# Side chains at the interface of a minibinder and a Kangiella LprI domain

The target was the lysozyme inhibitor LprI N-terminal domain-containing protein from Kangiella.

Target sequence: MNLTKKAFIIIVLTLTAPLAAEANTDYELFIKKDLEKLVGTAQLYKEFKNSSCGELLDKDFPNLVKKIHTSLREIETEVKPQYPKVWQEVTAENSKMNKQAEKWISQRIEKLPSLSSNQDFGCGVIFGELLSFGYRFERDRVSLMINLRKASENQSESLVK

Starting minibinder: MSEDLAENLREESKDRGLSGTEGVILYLAAKVLSEVYSDEEVRELVENESLSEILAKVRKLGKQGKISEASVSTAESLARRVNDDELVEFLLE

This is the structural model for those sequences.
Amino acid sequence: MNLTKKAFIIIVLTLTAPLAAEANTDYELFIKKDLEKLVGTAQLYKEFKNSSCGELLDKDFPNLVKKIHTSLREIETEVKPQYPKVWQEVTAENSKMNKQAEKWISQRIEKLPSLSSNQDFGCGVIFGELLSFGYRFERDRVSLMINLRKASENQSESLVK
Amino acid sequence: MSEDLAENLREESKDRGLSGTEGVILYLAAKVLSEVYSDEEVRELVENESLSEILAKVRKLGKQGKISEASVSTAESLARRVNDDELVEFLLE
């Protein structure tokens, strides 16, 4: 490589340094945070389904479980190939999100009235709380997909060098 | 909406004779009302008014533009007496 080509390469690298700094944004952390929100919400629904309140889902909300499961499979197919360690950490059975979801559900189920006629209403109130936590599920899923795309674009730019 | 109000709603089941679906609707209505009213005012409304009266109030606030866009969507779903599929679709958005 002659001196003229070395000088041009140095100038190009200097001019792209600010762009390279922006391209080095740690999307893995953003992806992990988005995934934790989605998995945590899904785990709350799973814990509720497995509780004494689970009959409410089967009777009155039969499509919810299907829709959540479909969304989680789609999320898995997008995240796991690119970030397998993040996926494994967040979805582990003993993860922080799974433990928090179990605790949240059990604490509220334990306080429900023991009479069956009153339990259905109380289960409904708990489920209303879950629905209002999950009202941003689709926005969190979109945020995750955007961050995955940006991370992929940054990796492609690095490989072109 | 405070945790104390949510706990009170969960325990109100002994006095209402309402279904699980009505429990969902009451909670969502109370959450919307909490944007305009204090927790104590919401508690009083829930204790003294029927579910139908509460839903009418939520719809009125939605028409008046006094609640957020997300809560307007919730108010409209509640006012239409949404079935489980429509409520799930609304809340998964």

All structures and binding effects described here were computed, not measured.

## Helices 1 and 2, facing target D60 and V125

The first candidate carried T21Y in the binder's helix 2, and computed binding went down sharply. T21 had hydrogen-bonded to target D60. The much larger tyrosine may not have fitted there, but the model gave no reliable complex to inspect.

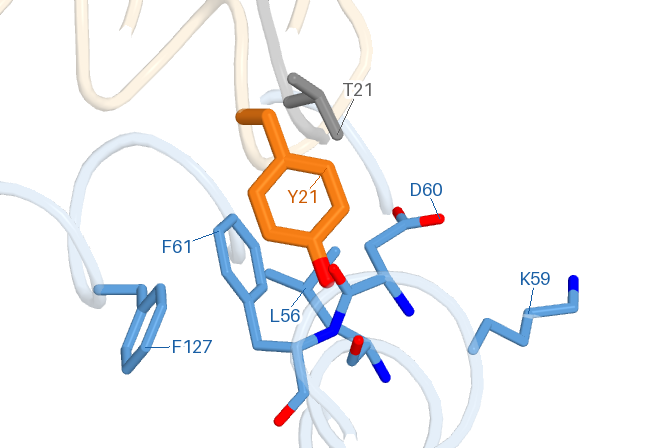
T21Y overlaid on the starting pose near target K59, D60 and F61, with the old side chain gray, the new one orange and target residues blue. In every panel, a dashed line is a polar contact in that particular model; the description keeps to bonds found in a majority of the models.

With R10H, E12R, S19D and E22K together, the binder was predicted to bind far more weakly. R10, in helix 1, had formed a salt bridge with target E129, while the other three only grazed target F121. Four charge changes and an uncertain pose left no single culprit.

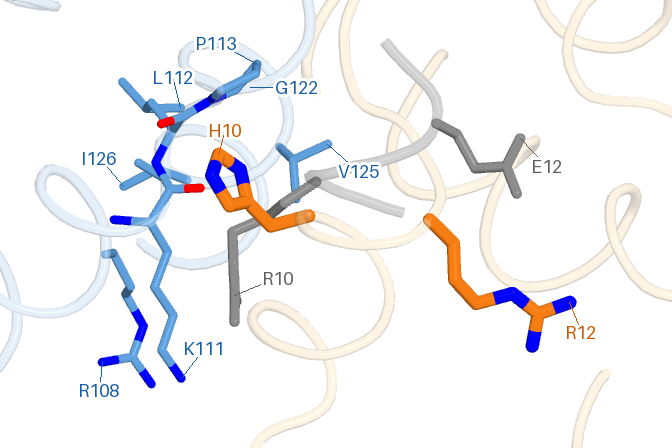
R10H and E12R near target R108, L112, V125 and I126.

R10I alone greatly improved the modelled interface. Despite its salt bridge, the arginine had sat close to another positive charge, target R108. In a shifted pose, isoleucine nestled against target L112, L115, G122 and V125, suggesting that this largely nonpolar patch preferred a hydrophobic partner. Binder E3 lost a salt bridge to target R108 but escaped the like charge of target E129. This candidate became the parent, the best design so far and the base for further substitutions.

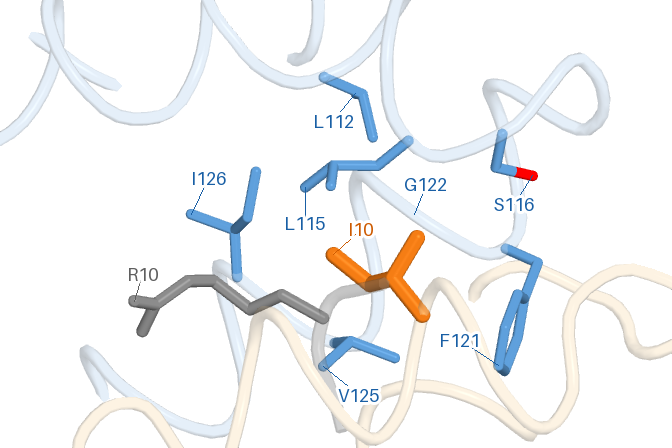
R10I among target L112, L115, G122 and V125.

The next candidate combined E7P, G17E, L26P and L91H, and computed binding fell steeply, with no dependable pose. In the parent, E7 paired with target K111, L26 lay against target F121, and L91 met target L64 and L131. Prolines could have disrupted helices 1 and 2, although their effect could not be separated from the others.

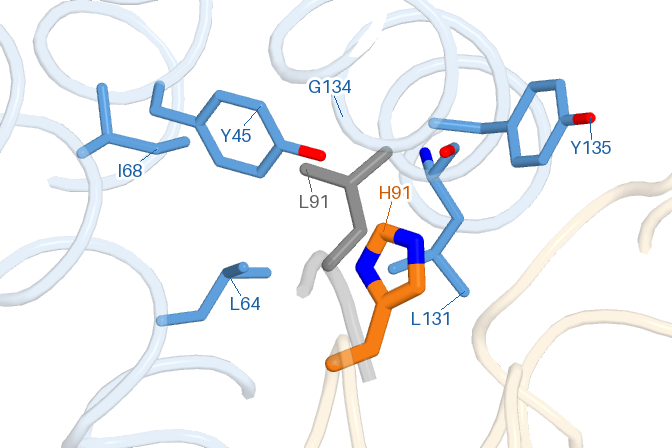
L91H near target L64, I68, L131 and Y135.

L9V, in helix 1, was predicted to bind much more weakly than the parent. L9 had only brushed target F121 and V125, and the variant could not be placed reliably, so contacts did not explain the drop.

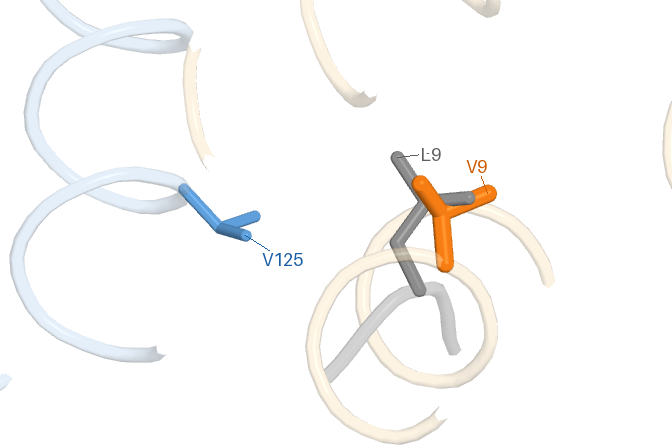
L9V superimposed on the parent's pose beside target V125.

## Helix 2 and its neighbours, from target E129 to D60

Y27H made the modelled interface deteriorate markedly. Like tyrosine, histidine lay across target V125, G128 and E129, and it even added a hydrogen bond to the V125 backbone. However, the pose shifted and binder E7 lost its packing against target K111. The smaller, more polar ring may have covered this surface less well.

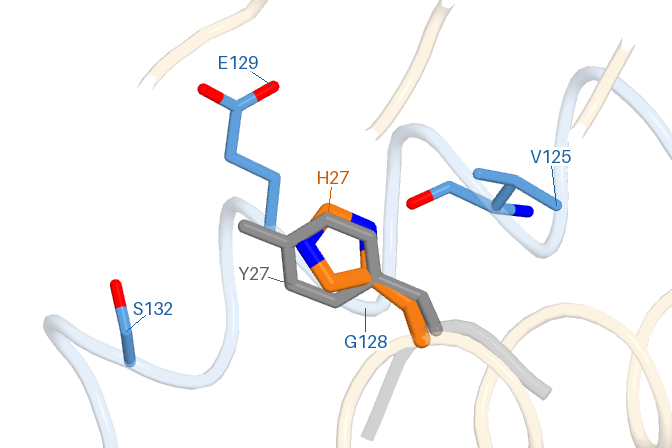
Y27H opposite target V125, G128, E129 and S132.

Computed binding went up with S19T, T21K and A56K, and all three entered the parent. K21 replaced threonine's hydrogen bond to target D60 with a salt bridge, the likeliest source of the gain, though it was not tested alone. Loop position 19 stayed marginal, and position 56 in helix 4 made no lasting contact. In helix 6, binder V88 gained packing with target L64, and L92 a backbone hydrogen bond with target E138.

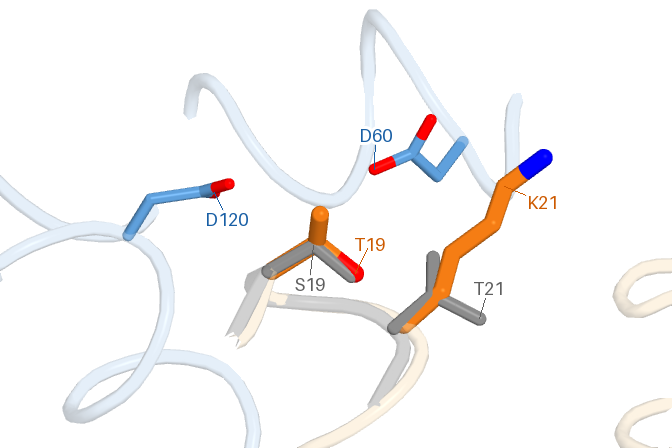
T21K and S19T with target D60 and D120.

A candidate bearing D4E, L9V, A79L and L91M was predicted to bind far more weakly, and its placement was uncertain. L9 had by now settled against target V125, whereas L91 only skimmed the target and A79 had no stable partner there. L9V was a suspect, having already done harm alone.

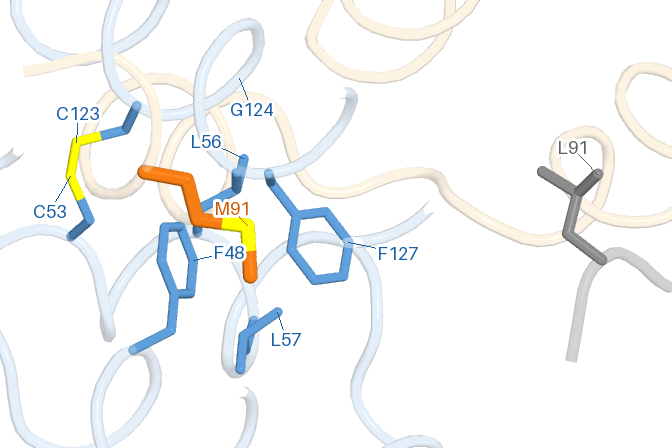
L91M overlaid on the parent's pose, with target F48, L56, L57 and F127.

E11W, G20N and G23A sent computed binding far down. The binder adopted a different pose, in which position 11 left target L115 for Y135 and position 20 lost its backbone hydrogen bond to target D120. Side chains in place of the helix 2 glycines may have blocked a close approach, or the tryptophan may have favored another site.

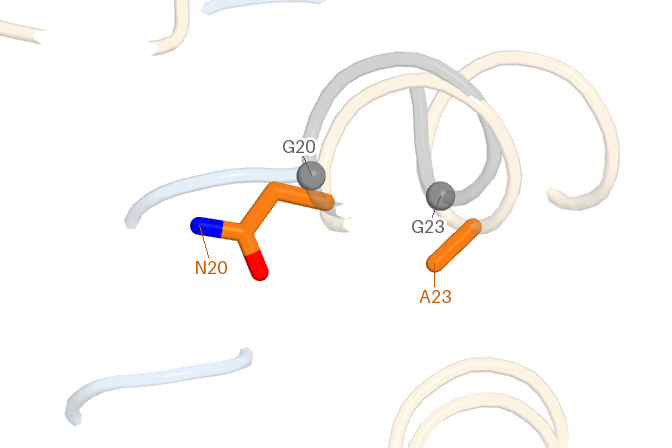
G20N and G23A, with the parent laid onto the new pose and no target residue near enough to draw.

The modelled interface deteriorated badly with K21H, V24T and E93N. Histidine, usually neutral, lost the salt bridge to target D60. V24 had touched target F61, G124 and F127, but the more polar threonine kept only G124 as the pose moved. Either loss could have mattered, while terminal E93 had been peripheral.

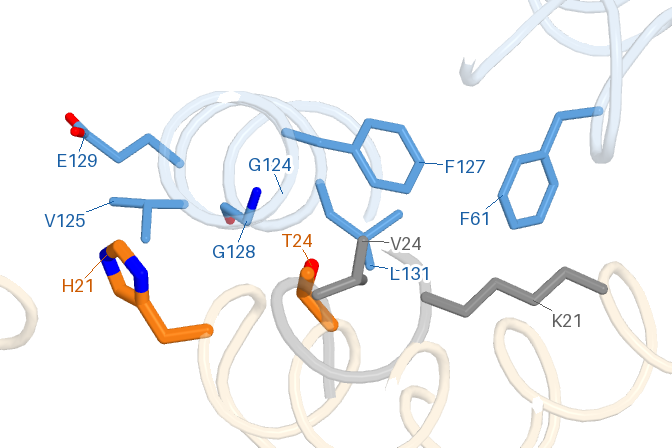
V24T and K21H, with target F61, G124 and F127.

K21L on its own lowered computed binding steeply. Leucine made no sustained contact with target D60, the binder shifted, and the backbone bond between binder L92 and target E138 disappeared. Alongside the tyrosine and histidine candidates, this suggested that position 21 needed a polar group correctly placed to engage D60.

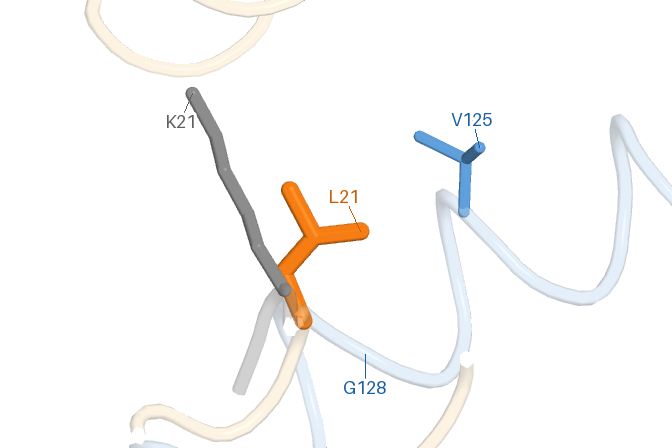
K21L with the parent laid onto the new pose, showing target V125 and G128.

## The hydrophobic surface around target F61 and V125

G17N, Y27F and D84L left computed binding about the same, so the parent was retained. F27 kept tyrosine's contacts with target V125, G128 and E129, implying that the ring mattered more than its hydroxyl. In the loops, L84 touched target F61 as aspartate had, and N17 remained at the fringe near target N118.

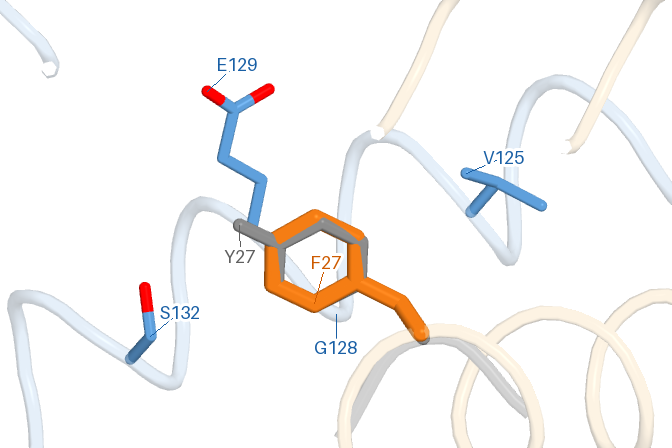
Y27F facing target V125, G128, E129 and S132.

Combining L9V, Y27F and V88I gave a candidate predicted to bind much more weakly, without a trustworthy pose. V88 had sat among target F61, L64 and L131, where isoleucine might have been crowded. With Y27F tolerated in the previous candidate, suspicion fell more on L9V or V88I.

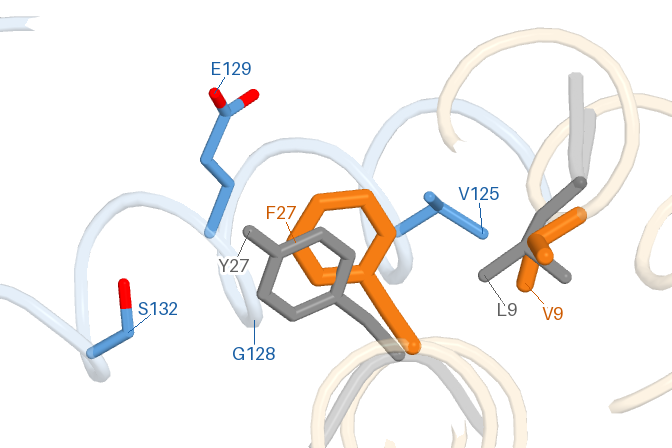
Y27F and L9V overlaid on the parent's pose near target V125, G128 and E129.

With L9V, G20F, V24I and T74Q, the modelled interface improved, and all four were carried into the parent. G20 had offered only a backbone hydrogen bond to target D120. Phenylalanine instead reached a largely hydrophobic pocket formed by target F48, L56, L57, D60, F61, C123, G124 and F127. I24 kept valine's contacts and its backbone hydrogen bond to target G124, and also reached G128. In helix 5, Q74 and L78 gained contact with target Y135, and V82 with target F61.

Burying the new ring was a plausible driver, but no candidate isolated it. V9 touched target V125 just as leucine had, and the contacts did not reveal why a substitution found in several much weaker candidates was accommodated here.

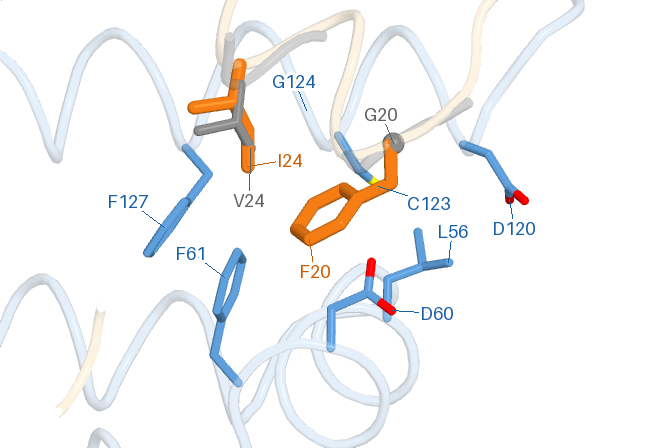
G20F and V24I among target L56, D60, F61, C123, G124 and F127.

## The flanking helices, near target L115, F61 and Y135

E11K, in helix 1, made no appreciable difference to computed binding and was not kept. Lysine rested on target L115 as glutamate had, suggesting that this contact relied on the side chain's carbon stem more than its charge.

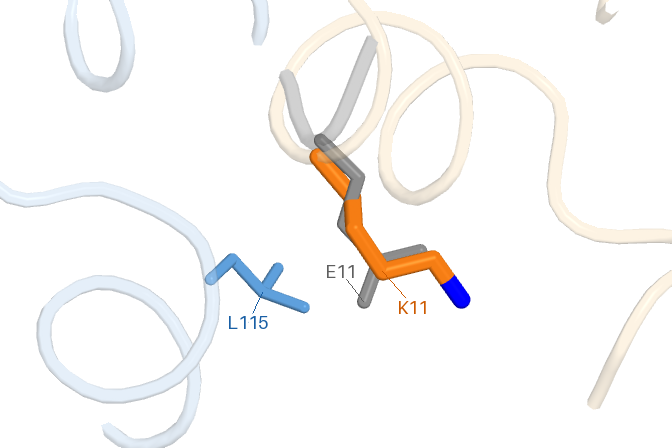
E11K beside target L115.

Computed binding went down with V82W in helix 5. Tryptophan still met target F61 but found no further partner. Binder D84 gained contact with F61, while binder I24, K31 and V88 lost theirs with target G128, S132 and F61, respectively. The extra bulk may have loosened the surrounding fit.

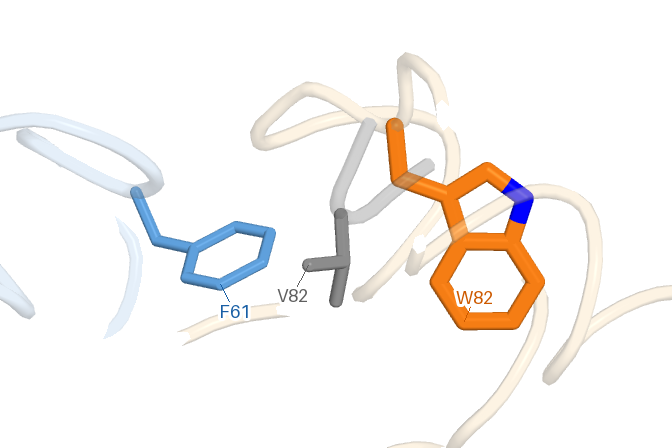
V82W next to target F61, with the parent laid onto the new pose.

The candidate with N48K, L78S and E93L was predicted to bind more weakly. L78 had covered target L131 and Y135, and the small, polar serine held neither. Binder L87 and L91 also lost hydrophobic contacts. Positions 48 and 93 had little or no contact before or after, making L78S the most plausible cause.

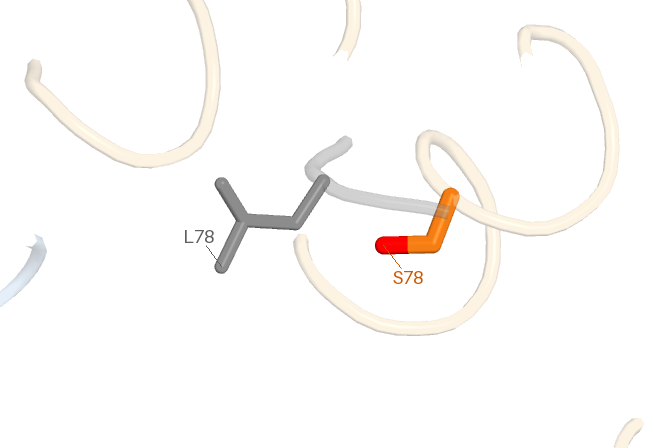
L78S with the parent laid onto the new pose and no target residue within drawing range.

## The whole interface

The best design overall carried L9V, R10I, S19T, G20F, T21K, V24I, A56K and T74Q. It was predicted to bind far more tightly than the start, with a confidently modelled interface.

Final sequence: MSEDLAENVIEESKDRGLTFKEGIILYLAAKVLSEVYSDEEVRELVENESLSEILKKVRKLGKQGKISEASVSQAESLARRVNDDELVEFLLE

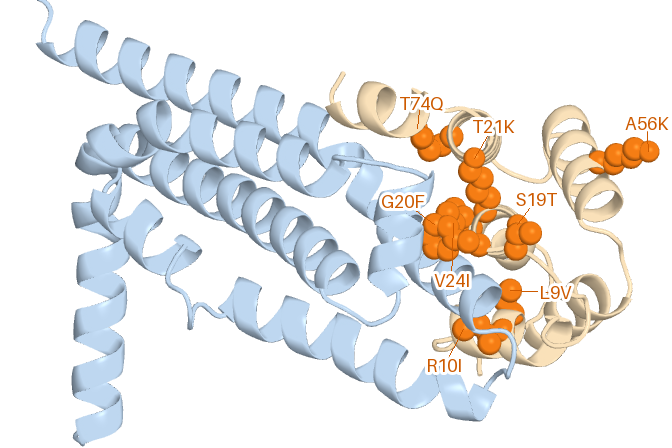
The final complex, with the target pale blue, the binder pale orange and side chains that differ from the start as orange spheres.

The predictions favored broad hydrophobic coverage of this target. The clearest evidence was at binder position 10, where isoleucine against target L112, L115 and V125 far outperformed arginine. Helix 2 did best with phenylalanine at 20 and a branched hydrophobic residue at 24, both against target F61 and F127, although those substitutions came as part of a group. Position 27 suited tyrosine or, apparently, phenylalanine. Position 21 called for a partner for target D60, with lysine the apparent favorite, though only its packing contact remained in the final model. Moderately sized nonpolar residues at 78, 82, 87, 88 and 91 covered target F61, L64, L131 and Y135.

The predictions argued against tyrosine or leucine at 21, histidine at 27 and tryptophan at 82, and less directly against prolines in the contacting helices or small polar residues at 24 and 78. They also urged caution with valine at 9, which was costly alone and accommodated in only one combination.